The target is an OST-HTH/LOTUS domain protein from Actinomycetes. Its site combines a helical surface with nearby strands and loops, and the binder is a nanobody.

Target sequence: MTASVLKRTLLRKDPTFSESDHGYRTFGEVLRNLAERGIVELGTGPAAGDPEVSLPERDEAGDAFALVAAVVSESDGPSALSGLKNHLRKRRPDFSEKALGYRNFLQFCRAAAEAGAVTLRWDDDAEDYLVTT

Starting nanobody: QVQLVESGGGLVQPGGSLRLSCAASGSLFRLLNVGWYRQAPGEQRESVASMDRGGNAEYADSVKGRFTISRDNAKNTVALQMNSLKPEDTAVYYCHAEGFRGPEEYEYWGQGTQVTVSS

Predicted starting complex, target first:
Amino acid sequence: MTASVLKRTLLRKDPTFSESDHGYRTFGEVLRNLAERGIVELGTGPAAGDPEVSLPERDEAGDAFALVAAVVSESDGPSALSGLKNHLRKRRPDFSEKALGYRNFLQFCRAAAEAGAVTLRWDDDAEDYLVTT
Amino acid sequence: QVQLVESGGGLVQPGGSLRLSCAASGSLFRLLNVGWYRQAPGEQRESVASMDRGGNAEYADSVKGRFTISRDNAKNTVALQMNSLKPEDTAVYYCHAEGFRGPEEYEYWGQGTQVTVSS
Repeated sequence: MTASVLKRTLLRKDPTFSESDHGYRTFGEVLRNLAERGIVELGTGPAAGDPEVSLPERDEAGDAFALVAAVVSESDGPSALSGLKNHLRKRRPDFSEKALGYRNFLQFCRAAAEAGAVTLRWDDDAEDYLVTT
Repeated sequence: QVQLVESGGGLVQPGGSLRLSCAASGSLFRLLNVGWYRQAPGEQRESVASMDRGGNAEYADSVKGRFTISRDNAKNTVALQMNSLKPEDTAVYYCHAEGFRGPEEYEYWGQGTQVTVSS
């Protein structure tokens, strides 16, 4: 929705709303502050000075990375990558790396490592990746 | 480098049993997670059963208690024992294997075998 539609909706729900009561001169300043805080996203709207306002996309990948880290941290020692997906599915039966946009589970776990949630190390003796937090 | 060849499909009456077998070629089999998928006409391909290289099995809810996946690393085979078959089990069944060795990633599919459950 646009900023103007959002303000009209706010005033319909709370006719006493005012930007100045919150320390801002304009509704645009309110929205920019919320965007800086990650509460909304601002985009190009149909008219100048009336941006498109949306909720930030949920970071489903980041939530899944945290789940992997939790599952790995609960293990006695490193987790073998080849069986880790099954351990994840015990906690979240509907887990799918493909639904998150990854080609396969190894690529999902590499992304989790880039995000800092886990560490992957190839182990020649196990012929597997070992996953730690 | 790995080829998967299914066998054991066919026509069976409701309540019957079939055993699908999948022969894998090559030396990588022991490193692969294996499974069975199926696709009915007009439907998307769906996972039926899987087994990781450690022997841990998972099943789709629709087949739990009726189907059993097994593997034999010495013979490079994967099997699916299908009991109490229903008409909704009618589909093409595909053998699947996937895995990795260091940076290398592998995925293989068989050509499929038809299973038809009909009175």

Numbering runs sequentially along each chain, without an antibody scheme. At the start, the binder's Phe100 lies against the target's Leu81, Ser82, Leu106, Trp122, Asp128 and Tyr129, while binder arginines pair with the acidic Glu127 and Asp128. Substitutions are always in the binder, and the contact partners named belong to the target. All structures and binding outcomes here are computed, not measured.

## Design 1: E98D/F100Y/R101S

Glu98 has no steady partner, Phe100 occupies its largely hydrophobic patch, and Arg101 touches Trp122 and forms a salt bridge with Glu127. The way I see it, E98D/F100Y/R101S is a predicted loss for binding. Tyr100 hydrogen-bonds to Asp128, but Asp98 only grazes Asn104 and Ser101 only grazes Trp122. Losing the salt bridge may contribute, though three simultaneous changes obscure the cause.

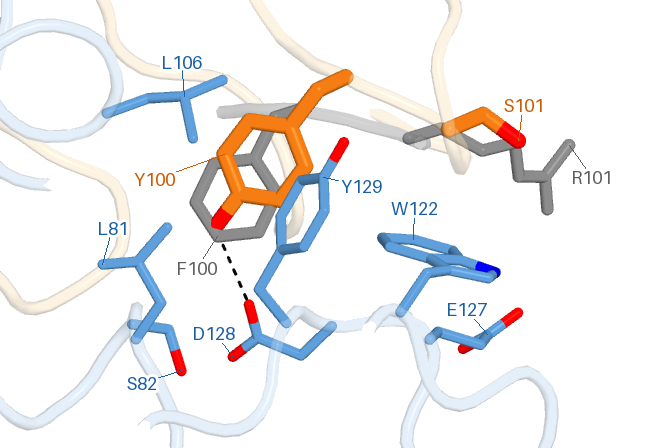
F100Y and R101S near Trp122, Glu127 and Asp128, with old side chains gray, new ones orange and target residues blue. The close-ups each come from a single predicted structure, whose polar contacts are dashed; the text follows the consensus of the predictions, so the two can differ.

## Design 2: R30D/P103W

Arg30 pairs with Glu127, and Pro103 brushes Arg110 and Tyr129. With R30D/P103W, the binder's predicted hold loosens sharply. No reliable pose emerges. Aspartate could repel Glu127, and tryptophan replaces a compact loop constraint with bulk.

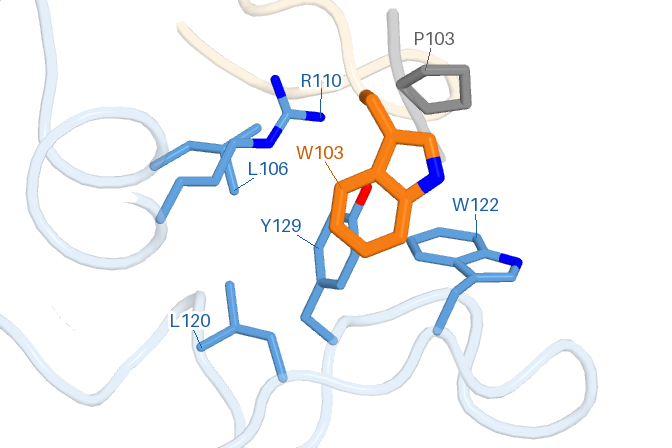
P103W laid onto the earlier pose, near the target's Arg110, Trp122 and Tyr129.

## Design 3: N33H

Asn33 in CDR1 hydrogen-bonds to the backbone of Ser82. In the N33H variant, the modelled bond with the target is stronger than in the start, making this the running best. His33 rests against Ser82, Gly83 and Asn86, its flat ring probably suiting the surface that glycine leaves open. The pose shifts: the binder's Asp52 releases Asn86, while its framework Tyr37 hydrogen-bonds to Asn86 and Arg89.

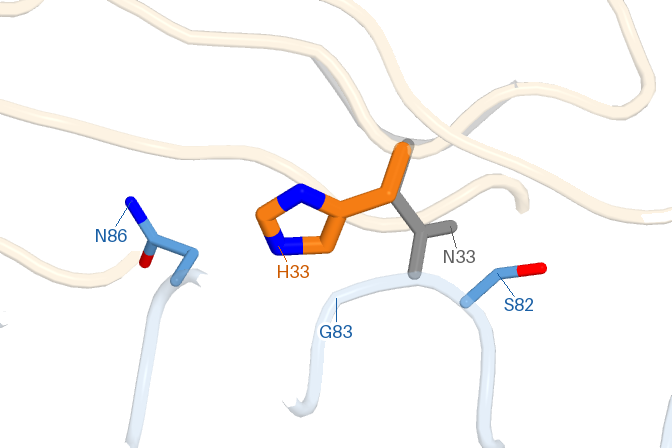
N33H beside the target's Ser82, Gly83 and Asn86, with the old binder laid onto the new pose.

## Design 4: E98Y/F100Y

Glu98 now hydrogen-bonds to the backbone of Gly83 and Leu84, and Phe100 contacts Leu81, Ser82 and Tyr129. The computed verdict on E98Y/F100Y is a large loss. Tyr98 reaches Asn104 and Tyr100 bonds to Asp128, but the binder moves and His33 loses all three partners. The new contacts seem a poor trade for that fit.

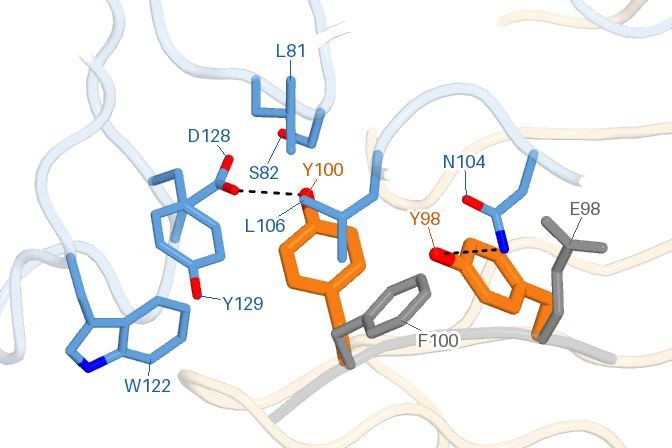
E98Y and F100Y near the target's Asn104, Asp128 and Tyr129, with the old binder laid onto the new pose.

## Design 5: H33L/P103N

His33 covers Ser82, Gly83 and Asn86, while Pro103 lightly touches Leu106 and Tyr129. Note on H33L/P103N: predicted binding goes down steeply. The complex cannot be placed with confidence. Leucine may suit this polar surface poorly, or removing proline may loosen CDR3.

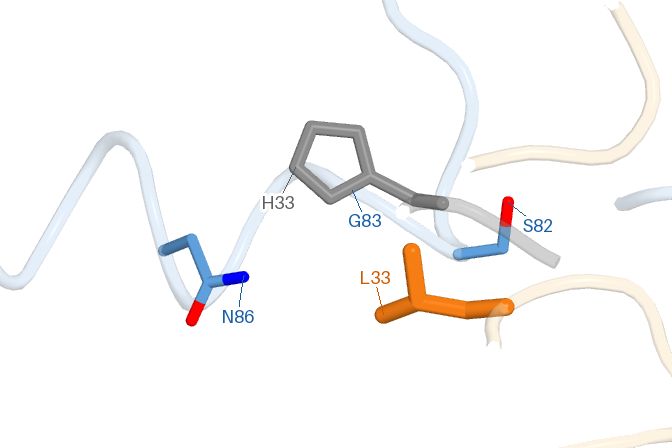
H33L beside the target's Ser82, Gly83 and Asn86.

## Design 6: Y59F/G102T

Tyr59 skims Lys90, and the backbone of Gly102 hydrogen-bonds to Tyr129. I read Y59F/G102T as a predicted loss for binding. Neither new residue keeps a steady contact, and the binder's Glu105 loses its backbone bond to Leu106. Branched threonine may resist a loop shape that glycine allows.

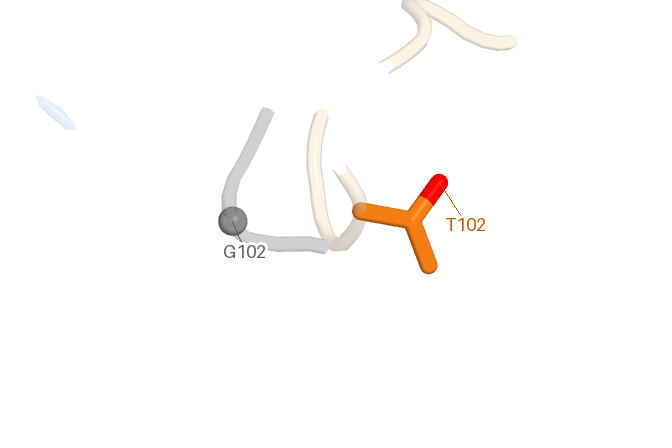
G102T with the old binder laid onto the new pose and no target residue near enough to draw.

## Design 7: H33T/E98L

His33 and Glu98 both lie against Gly83, with Glu98 also bonding to the backbone there. With H33T/E98L, the modelled hold on the target loosens greatly. Thr33 hydrogen-bonds to Ser82, and Leu98 touches Ser82 and Lys85. Neither retains Gly83, suggesting that the pair covers this helix less well.

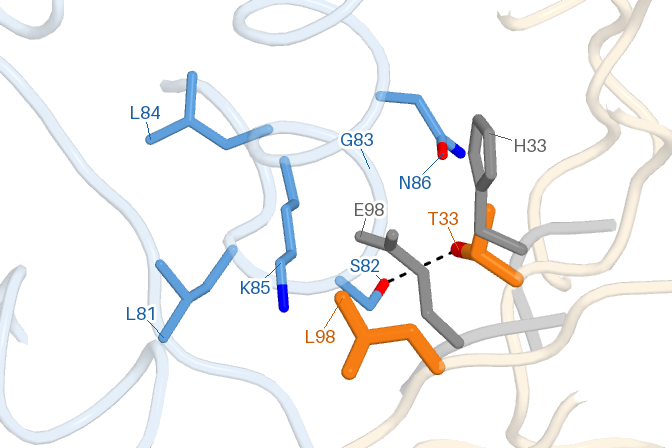
H33T and E98L along the target's Ser82, Gly83, Lys85 and Asn86.

## Design 8: L31H/H33S

Leu31 leans on Glu127, and His33 spans Ser82, Gly83 and Asn86. In the L31H/H33S variant, the predicted bond is far weaker than in the running best. No dependable pose is found. Serine is probably too small to replace the ring, though the change at 31 could also be responsible.

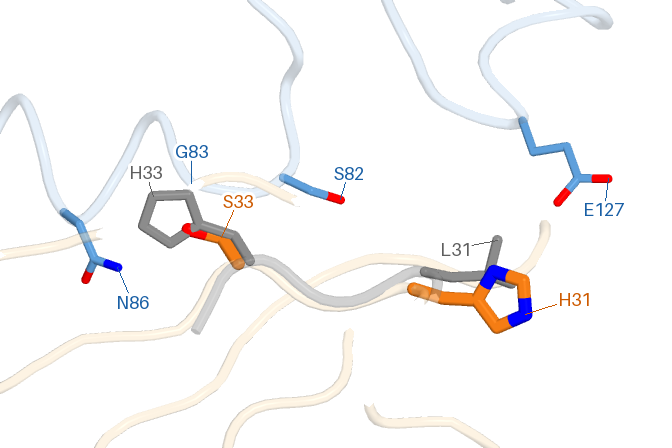
L31H and H33S with the target's Ser82, Gly83, Asn86 and Glu127.

## Design 9: E98D/F100Y/E107D

Glu98 bonds to the backbone of Gly83 and Leu84, Phe100 contacts Leu81, Ser82 and Tyr129, and Glu107 pairs with Lys85 and Arg89. The computed verdict on E98D/F100Y/E107D is a gain, and it becomes the running best. Asp98 keeps the Gly83 bond and touches Ser82, Tyr100 keeps the same neighbors, and Asp107 retains the Lys85 bridge. These contacts do not explain the gain. E98D/F100Y also appears in design 1, so its companions evidently matter.

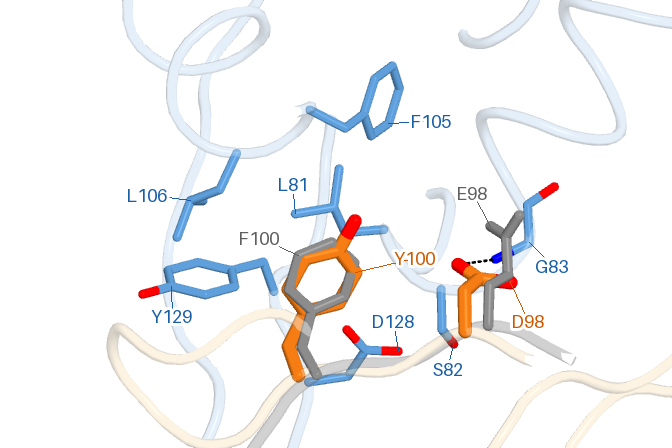
E98D and F100Y near the target's Leu81, Ser82, Gly83 and Tyr129.

## Design 10: S50L/R53N/Y100N

Ser50 grazes Asn86, Arg53 bonds to the backbone of Ala126 and Glu127, and Tyr100 sits against Leu81, Ser82 and Tyr129. Note on S50L/R53N/Y100N: expected binding falls a long way. The pose becomes uncertain. Losing both arginine's reach and an aromatic ring plausibly removes two supports at once.

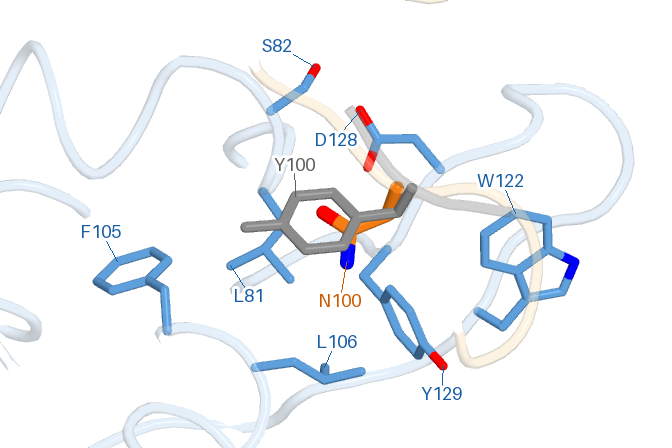
Y100N laid onto the earlier pose, near the target's Leu81, Ser82 and Tyr129.

## Design 11: S50N

Ser50 in CDR2 makes only glancing contact with Asn86. As I see it, S50N is a predicted loss for binding. Asn50 brushes Asn86 and Lys90 without gaining a hydrogen bond. The contacts say little about why, but burying a larger polar group without a partner can be costly.

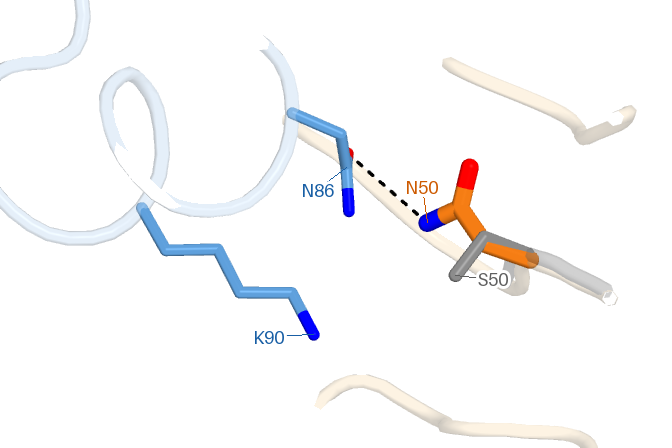
S50N near the target's Asn86 and Lys90.

## Design 12: E105L/D107S

Glu105 touches Asn104 and bonds to the backbone of Phe105 and Leu106, though it sits near the like-charged Glu97. Asp107 pairs with Lys85. With E105L/D107S, the computed hold loosens drastically. No trustworthy pose remains. Any relief from repulsion is probably outweighed by giving up the hydrogen bonds and salt bridge.

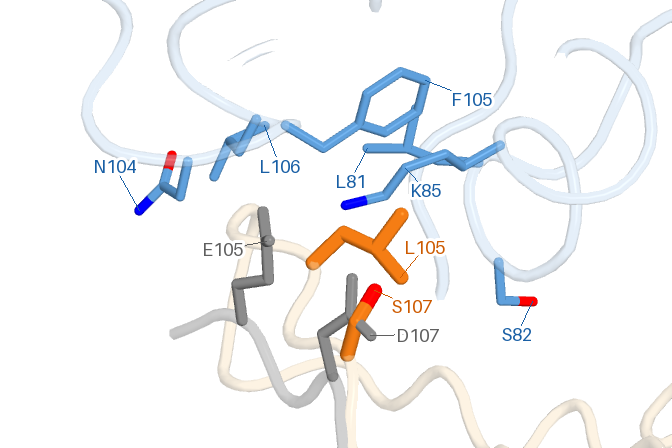
E105L and D107S laid onto the earlier pose, near the target's Lys85, Asn104, Phe105 and Leu106.

## Design 13: S50D/G102S

Ser50 lies at the edge of Asn86, and Gly102 makes its backbone bond to Tyr129. In the S50D/G102S variant, the modelled bond is much weaker than in the running best. The binder has no clear placement. A buried charge at 50 or a side chain at 102 could each be to blame.

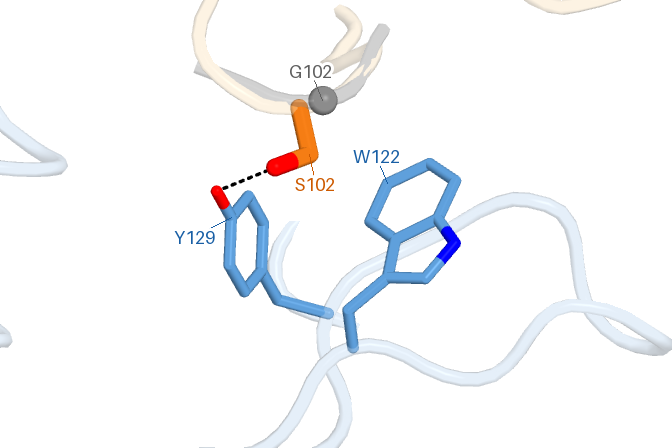
G102S near the target's Trp122 and Tyr129.

## Design 14: R53H/Y100V/P103A

Arg53 bonds to the backbone of Ala126 and Glu127, Tyr100 meets Leu81, Ser82 and Tyr129, and Pro103 skims Leu106 and Tyr129. The predicted verdict on R53H/Y100V/P103A is a heavy loss. The model settles on no pose. Shorter side chains at 53 and 100 may fall short of their partners, while alanine relaxes the loop.

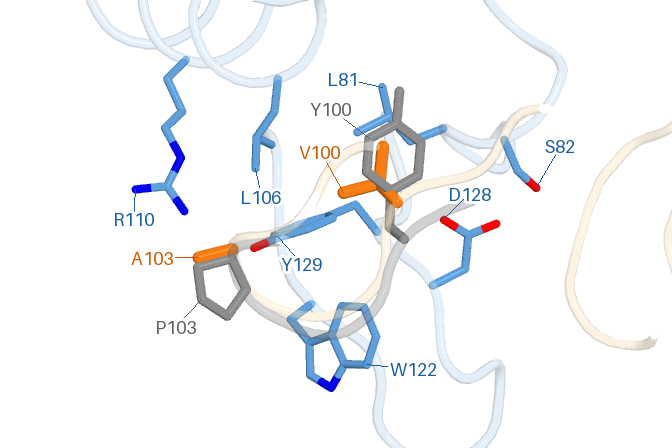
Y100V and P103A laid onto the earlier pose, near the target's Leu81, Leu106 and Tyr129.

## Design 15: L31F/S50A/E58G

Leu31 rests on Glu127, Ser50 brushes Asn86, and Glu58 hydrogen-bonds to His87 and pairs with Lys90. Note on L31F/S50A/E58G: predicted binding drops markedly. Phe31 hardly reaches Glu127, Ala50 and Gly58 lack steady partners, and the pose shifts, stripping His33 of its contacts. Glu58 may have helped hold the binder in register.

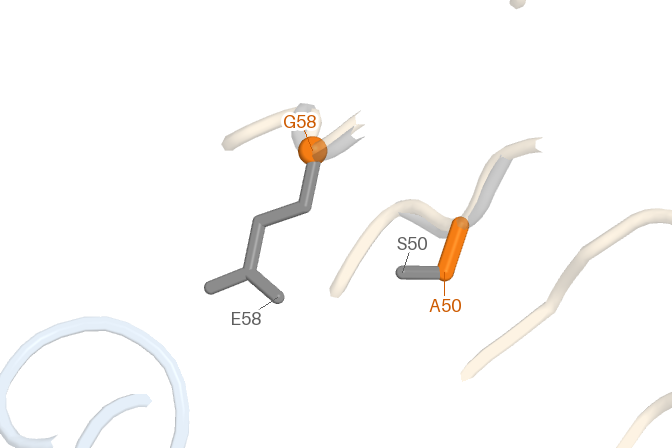
S50A and E58G with the old binder laid onto the new pose and no target residue close enough to show.

## Design 16: Y59F/D98M

Tyr59 has no steady partner here, while Asp98 touches Ser82 and bonds to the backbone of Gly83. To my eye, Y59F/D98M is a predicted gain for binding, and it becomes the running best. Met98 lies against Lys85 and Phe105, while Phe59 only grazes Lys90. Flexible methionine plausibly fits between lysine's hydrocarbon stem and the aromatic ring, although neither substitution is tested alone.

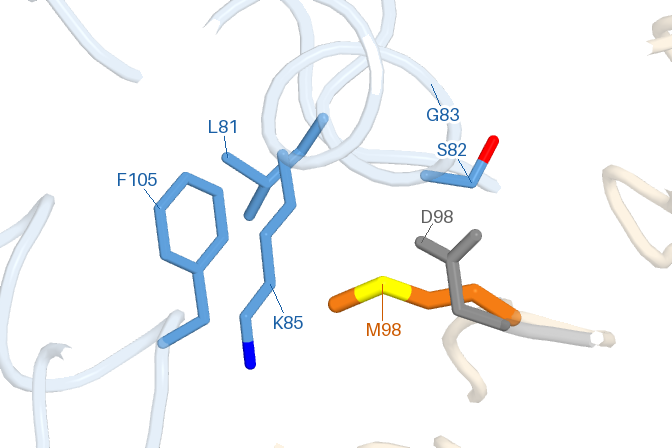
D98M near the target's Gly83, Lys85 and Phe105.

## Design 17: Y100L

Tyr100 in CDR3 lies against Leu81, Ser82 and Tyr129. With Y100L, the expected hold on the target loosens severely. No convincing pose survives this single substitution. Hydrophobicity alone appears insufficient, so the patch probably needs a broad, flat ring.

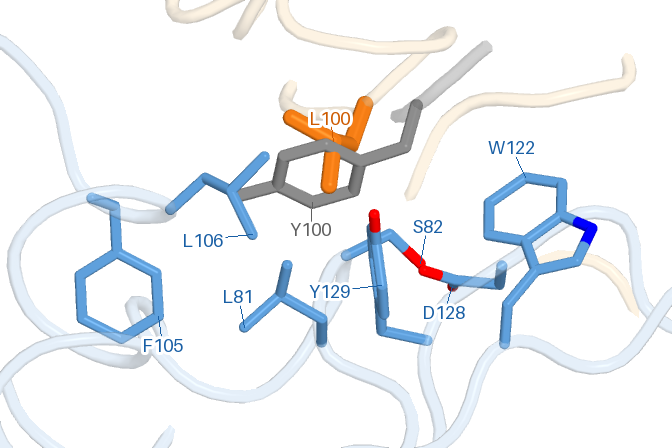
Y100L near the target's Leu81, Ser82 and Tyr129.

## What the target favors

The overall best is design 16, which differs from the start by N33H/Y59F/E98M/F100Y/E107D. Its predicted binding is far better than the start's, and its modelled interface is confident.

Final nanobody: QVQLVESGGGLVQPGGSLRLSCAASGSLFRLLHVGWYRQAPGEQRESVASMDRGGNAEFADSVKGRFTISRDNAKNTVALQMNSLKPEDTAVYYCHAMGYRGPEEYDYWGQGTQVTVSS

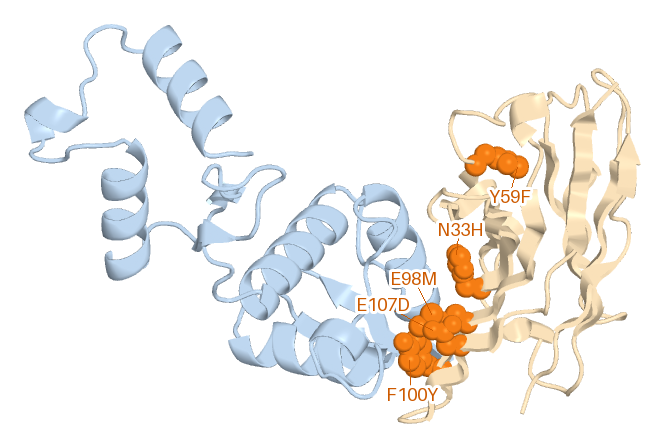
The whole final complex, with the target pale blue, the binder pale orange and side chains that differ from the start as orange spheres.

The predictions favor two rings on the binder: histidine at 33 against Ser82, Gly83 and Asn86, and an aromatic residue at 100 against Leu81, Ser82 and Tyr129. Single substitutions support both. At 98 they favor methionine reaching Lys85 and Phe105, though only tested alongside Y59F; designs with leucine or tyrosine there fare poorly.

Around this core, the favored design matches the target's polar groups. The binder's Arg30 and Arg53 pair with Glu127, its Asp107 pairs with Lys85, its Glu58 bonds to His87, and its Glu105 bonds to the backbone of Phe105 and Leu106. Its framework Tyr37 and Ser47 both engage Asn86.

The predictions argue against a nonaromatic residue at 100 and against enlarging Ser50. With less certainty, because the substitutions come in groups, they also discourage removing those charged side chains, replacing Gly102 or Pro103, and accepting new contacts that pull His33 off the target's helix.